# Minibinder design against a lipoprotein SmpA/OmlA domain-containing protein from Rhodocyclales

Target sequence: MIVVAMFALTACASHGTRFDMADVEAMQPGVTTYDEAVQKLGKPKAQNFAADGSKTVTWIYATALGARGTKIAFDKDGKMVRIMSKVE

Starting binder: SLPKFFLFQFDNVKDSDPDQIELAAETMVEVLILMPAFQRAAKSARDVRRYLRRFPEEVLEELNLDDEEKRILYEFYRRVVDLAIERLESQ

Co-folded model of the target and the binder:
Amino acid sequence: MIVVAMFALTACASHGTRFDMADVEAMQPGVTTYDEAVQKLGKPKAQNFAADGSKTVTWIYATALGARGTKIAFDKDGKMVRIMSKVE
Amino acid sequence: SLPKFFLFQFDNVKDSDPDQIELAAETMVEVLILMPAFQRAAKSARDVRRYLRRFPEEVLEELNLDDEEKRILYEFYRRVVDLAIERLESQ
């Protein structure tokens, strides 16, 4: 009872945009663009740029009930290189 | 509960992949900062450490970990603490 109420109380707050990990897993290296990733996953939590113009981008959706996150690398032309990590 | 969520995130990092550890720790911090109990308790680095110190102990109570898994558990725990403090101090 207390655990259920605790989860219910915190489920009203969130960080990030809800996204499905299946959408992340469907992305294609060399094809999926950063702009398309933003359309699917929402505003990223963080971006880290390299000197060559490539970047690593982090998305996290969190509630008190749980969270999921992914980190995806994009080349200088904004094309996906690979999924670096996923958690849920 | 938060200790159960910490336990679930630890499962993501048992292979000691640094990218997994970092993402899992970032994810844990995003959950922590949503919790009213954490928001009330965590006013300083000392408060954060005090609030979180029992989390790895609760994992050890639930799981039989070997020495390497314990090392990874405390590496993950330390990263969560560091990121939580960093988040607090950036405000």

All structures and binding effects here are computational predictions, with no experimental measurements behind them.

## The target's C-terminus and H15 loop

The first variant combined N12→Q in binder helix 1 with Y74→R in helix 5. N12 touched target V87 and hydrogen-bonded to the E88 backbone, while Y74 had no lasting target contact. The pair was predicted to be tolerated, and the starting binder remained the working design. Q12 kept the hydrogen bond and leaned on E88, suggesting that either amide could serve.

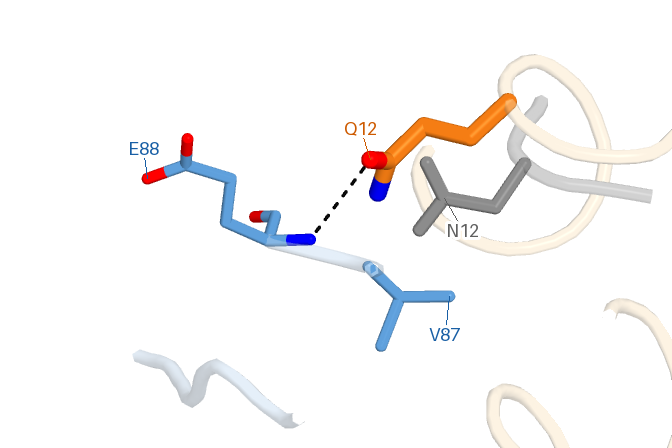
N12→Q near target V87 and E88, with the old side chain gray, the new one orange and target residues blue. In every panel, a dashed line is a polar contact in that particular model; the description keeps to bonds found in a majority of the models.

N12→Q was next paired with L34→A in helix 2, where the leucine nestled among target A13, S14, H15, A62 and T63. This variant ranked far worse, and its position on the target became uncertain. Since Q12 had just been tolerated, the likely cause was the loss of a large nonpolar side chain bridging two target segments.

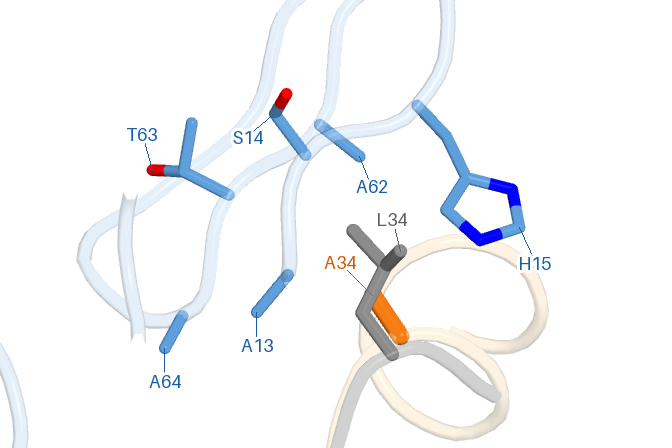
L34→A beside target A13–H15 and A62–A64.

Q20→E and A24→L altered helix 2 where Q20 touched target S85 and hydrogen-bonded to the K86 backbone, and A24 grazed V87. Expected affinity was about unchanged, and neither substitution was kept. E20 lost the hydrogen bond, and L24 met V87 while binder N12 and T27 lost hold of it, so gains and losses may have cancelled.

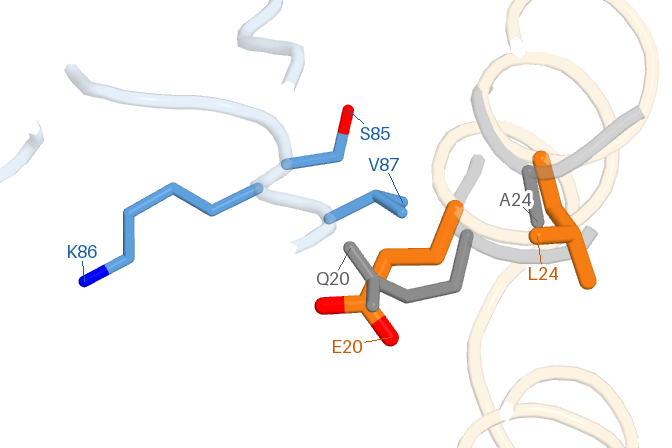
Q20→E and A24→L along target S85, K86 and V87.

## The middle of helix 2

D19→Y and V31→N replaced residues that lightly touched the target, D19 at M84 and S85, and V31 at A62–A64, G66 and A67. Predicted binding weakened greatly. The binder sat differently, with Y19 making no lasting contact and N31 only brushing target I60 and A62. An amide may be poorly suited to this largely nonpolar patch, though the tyrosine could also have been responsible.

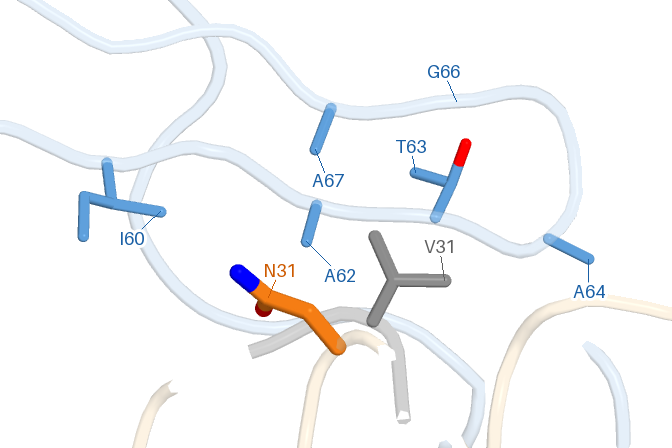
V31→N near target I60, A62–A64, G66 and A67.

Another variant carried L23→V and, in helix 3, P36→S. L23 lay across target G69, T70 and S85–V87, whereas P36 only skimmed T10. The pair was predicted to be severely damaging. V23 touched target K71 but no longer T70 or K86, S36 had no lasting contact, and the salt bridge to K71 passed from binder E26 to D19. Valine probably fitted the space between the strands less well, although losing the proline may have contributed.

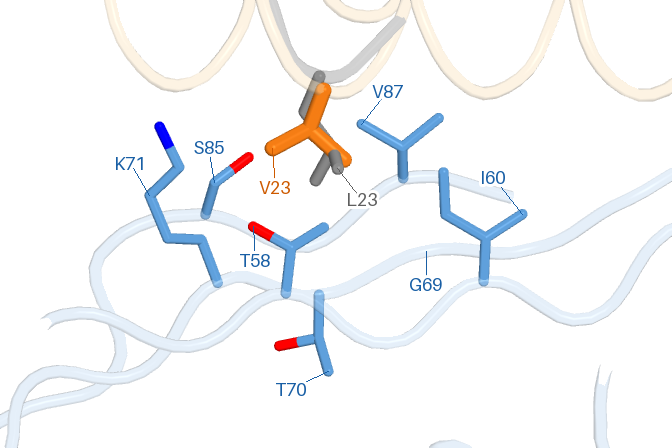
L23→V among target T58, I60, G69–K71, S85 and V87.

T27→V changed a residue resting against target A67 and V87, and came with K70→R in helix 5, away from the interface. The variant ranked better and became the working design. V27 contacted target I60 and V87, while R70 still had no lasting contact. Exchanging a hydroxyl for a methyl between nonpolar side chains was the likelier source of the gain, though it was not tested alone.

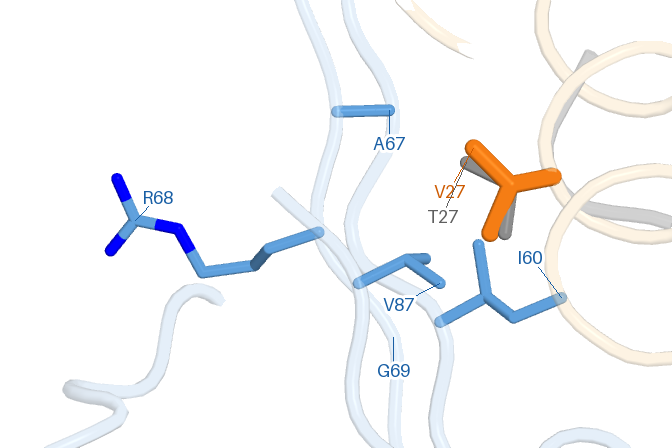
T27→V beside target I60, A67–G69 and V87.

## The edge of the C-terminal strand

F8→R and Q20→N followed. F8 had no lasting target contact, and Q20 hydrogen-bonded to the target K86 backbone. Together they were expected to enhance affinity, and both were carried forward. N20 hydrogen-bonded to S85, and R8 came lightly against E88. Binder F5 and V27 gained contact with target A67, and V31 with G66, although N12 lost its hydrogen bond. The shorter amide may have let the helix settle closer, or the arginine may have complemented the acidic E88.

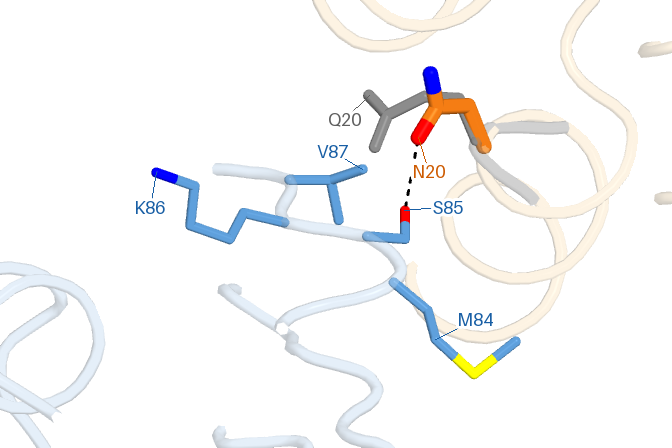
Q20→N alongside target M84–V87.

R8→S and N20→M then replaced the residues that brushed target E88 and hydrogen-bonded to S85. They were predicted to weaken binding. S8 lost touch with the target, and although M20 spread over S85–V87, the newly gained contacts with G66 and A67 disappeared. Extra bulk apparently did not make up for the lost polar interactions.

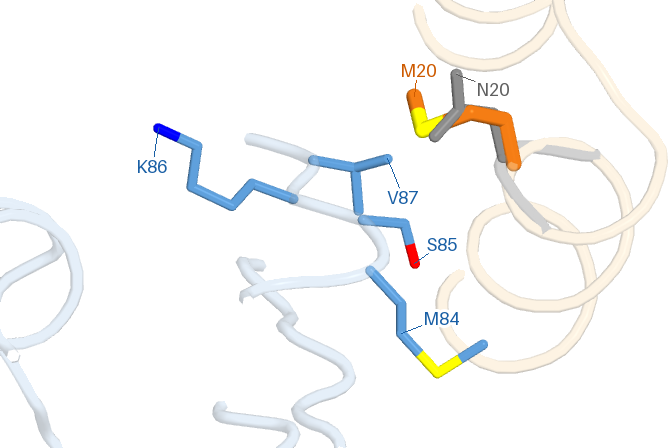
N20→M alongside target M84–V87.

## The face of the target sheet

E26→Q and V27→I were tried together. E26 grazed target T58, I60 and K71, and V27 contacted I60, A67 and V87. This variant ranked worse. Q26 lost touch with K71, I27 met R68 in place of A67, and binder F5 came away from G66 and A67. Isoleucine may have been too large, or the lost negative charge near K71 may have mattered.

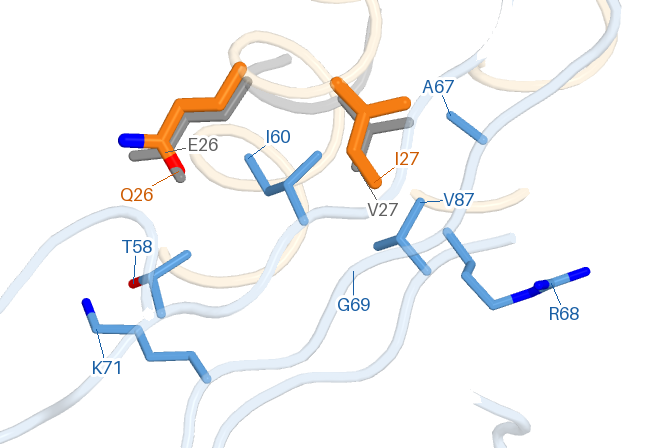
V27→I and E26→Q near target T58, I60, A67–G69, K71 and V87.

L23→K and E26→Y replaced the leucine spanning target G69, T70 and S85–V87, and the glutamate beside T58, I60 and K71. Expected affinity fell sharply. No reliable binding arrangement emerged, so any explanation was tentative. Lysine would bring a charge into a packed site near target K71, just as the tyrosine removed a countercharge.

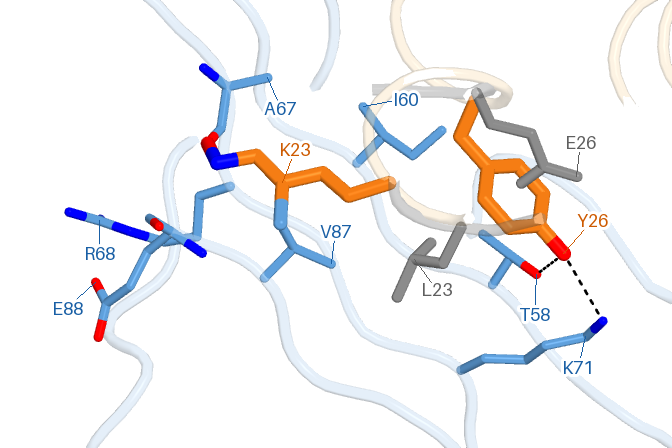
L23→K and E26→Y with target T58, I60, A67, R68, K71, V87 and E88.

F5→V and V31→A shrank two side chains, F5 lying against target G66 and A67, and V31 against A64 and G66. The ranking hardly moved, so the working design stayed. V5 shifted to target L65, and A31 skimmed A62 and T63. Hydrogen bonds appeared from binder Q9, N12 and D19, while contacts between binder E30 and I33 and target H15 vanished. The new bonds may have offset the reduced packing.

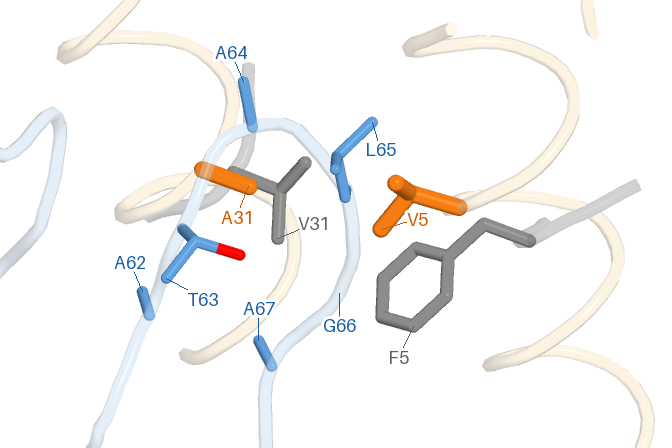
V31→A and F5→V along target A62–A67.

L23→I and L34→K changed both interface leucines, one on target G69, T70 and S85–V87, the other on A13–H15, A62 and T63. The predicted damage was large, and the binder could not be placed reliably. Different branching at 23, a partly buried charge at 34, or both could have disrupted the fit.

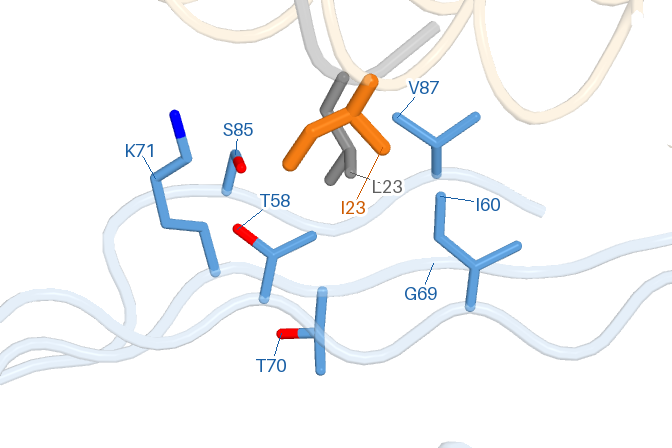
L23→I among target T58, I60, G69–K71, S85 and V87.

L23→F, at that same site across the strands, came with E30→M. E30 had hydrogen-bonded to target H15, formed a salt bridge with K45 and touched I60. This variant ranked far worse. F23 reached additional target residues, T58, I60 and K71, and M30 lay against H15 and I60. However, binder V27 lost target A67, and I33 and L34 lost H15. The aromatic ring may have propped the helix out of position despite its wider reach.

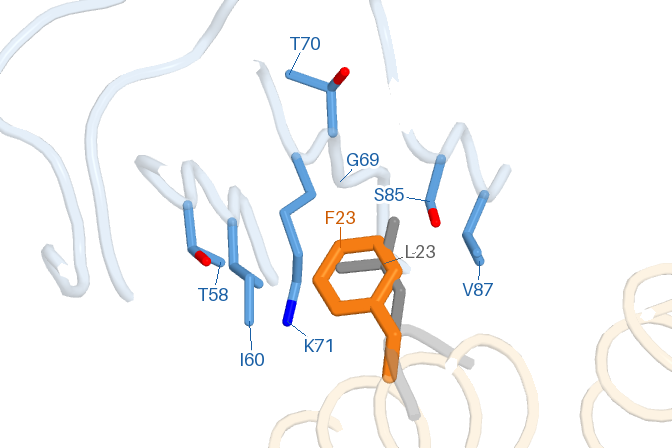
L23→F among target T58, I60, G69–K71, S85 and V87.

E30→A and I33→L replaced the glutamate that engaged target H15, K45 and I60, and an isoleucine that also touched H15. The pair was predicted to strengthen binding and entered the working design. A30 only brushed I60 and A62, and L33 had no lasting contact. Binder D19 gained a salt bridge with target K71, and M35 met A64. Alanine may have stabilized the helix and avoided the cost of partly burying a charge, but the contacts alone did not explain the gain.

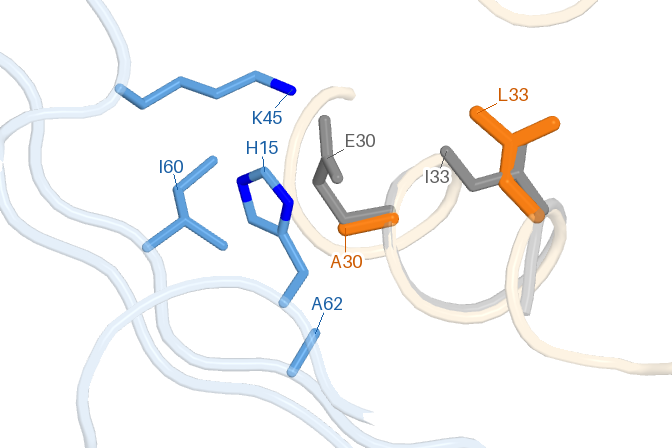
E30→A and I33→L near target H15, K45, I60 and A62.

## Helix 1 and the flanking contacts

N12→E and L34→K introduced charges where N12 touched target V87 and L34 touched A13, S14, A62 and T63. Predicted binding was much weaker, with no dependable placement of the binder. As in the earlier K34 variant, lysine probably suited the leucine's site poorly, though E12 might also have repelled target E88.

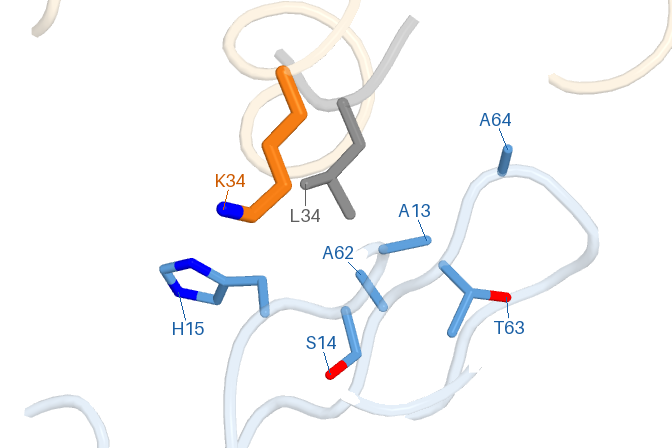
L34→K beside target A13–H15 and A62–A64.

F5→E and V27→T replaced F5, against target G66 and A67, and V27, against I60, A67 and V87. They were expected to reduce affinity. E5 kept only G66, T27 traded I60 for R68, and binder D19 lost its salt bridge. This fitted a preference for valine at 27, although the charge at 5 could have shared the blame.

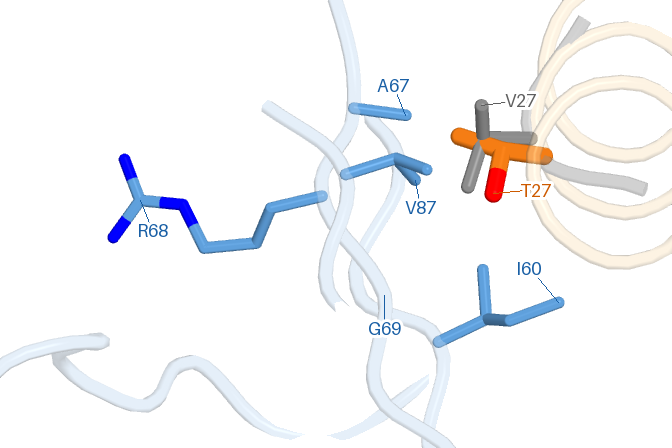
V27→T beside target I60, A67–G69 and V87.

Q9→G replaced a residue hydrogen-bonded to the target E88 backbone, while E61→R changed a helix 4 residue outside the interface. The variant ranked worse. Neither new residue held a target contact, and binder F5 lost target A67 while V31 lost A64 and G66. Glycine removed the hydrogen bond and probably loosened helix 1 as well.

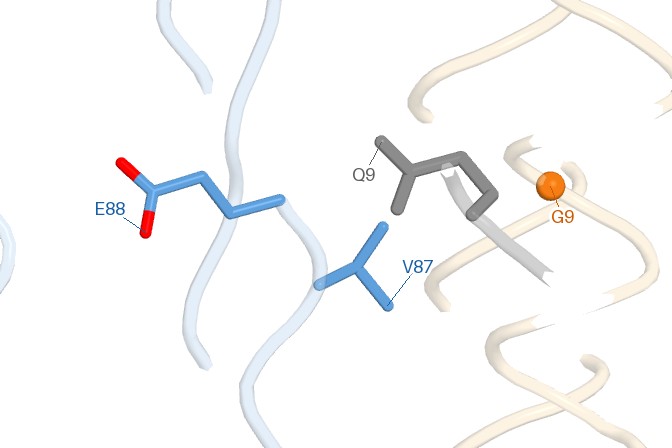
Q9→G near target V87 and E88.

N20→Q and L34→A replaced N20, hydrogen-bonded to target S85, and L34, against A13, S14, A62 and T63. A large loss of affinity was predicted. Q20 returned to the K86 backbone, and A34 retained only A13 and T63. Both A34 variants had now fared very poorly, which pointed mainly to an underfilled site.

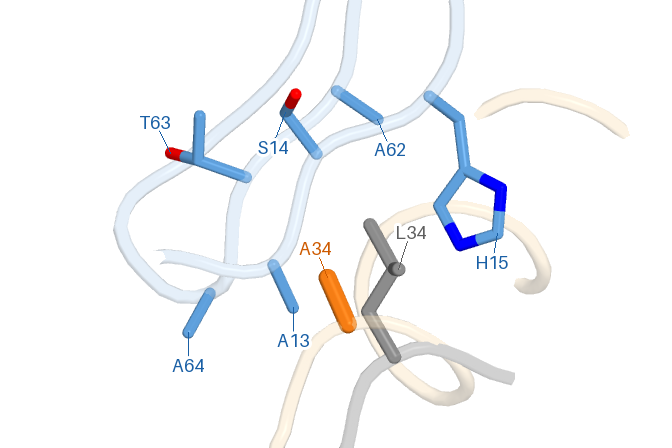
L34→A beside target A13–H15 and A62–A64.

## The overall interface

The best design carried F8→R, Q20→N, T27→V, E30→A, I33→L and K70→R. It ranked far better than the start, and its interface was predicted with confidence.

Final binder: SLPKFFLRQFDNVKDSDPDNIELAAEVMVAVLLLMPAFQRAAKSARDVRRYLRRFPEEVLEELNLDDEERRILYEFYRRVVDLAIERLESQ

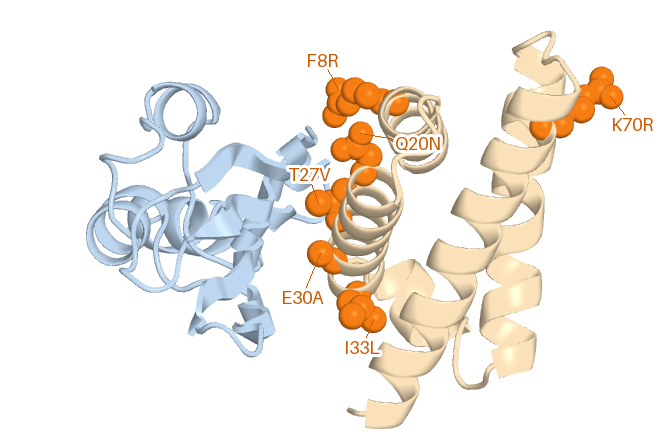
The final complex, with the target pale blue, the binder pale orange and side chains that differ from the start as orange spheres.

The predictions favored an interface built on the nonpolar face of binder helix 2: leucine at 23 across target G69, T70 and S85–V87, valine at 27 against I60, A67 and V87, and leucine at 34 between A13–S14 and A62–T63. Small nonpolar residues suited positions 30 and 31, while binder F5 and M35 added contacts around target A64–A67. Along the edge, the favored design placed D19 by target K71, the short amide N20 by S85, and R8 and Q9 by the E88 backbone. Its salt bridge to target K45 had proved dispensable in the model.

The predictions argued most strongly against replacing either leucine, since every variant that did so ranked far worse. They also disfavored variants with threonine or isoleucine at 27, asparagine at 31, methionine at 20 or glycine at 9. Because substitutions always came in pairs, these preferences remained inferences, best supported at positions 23 and 34.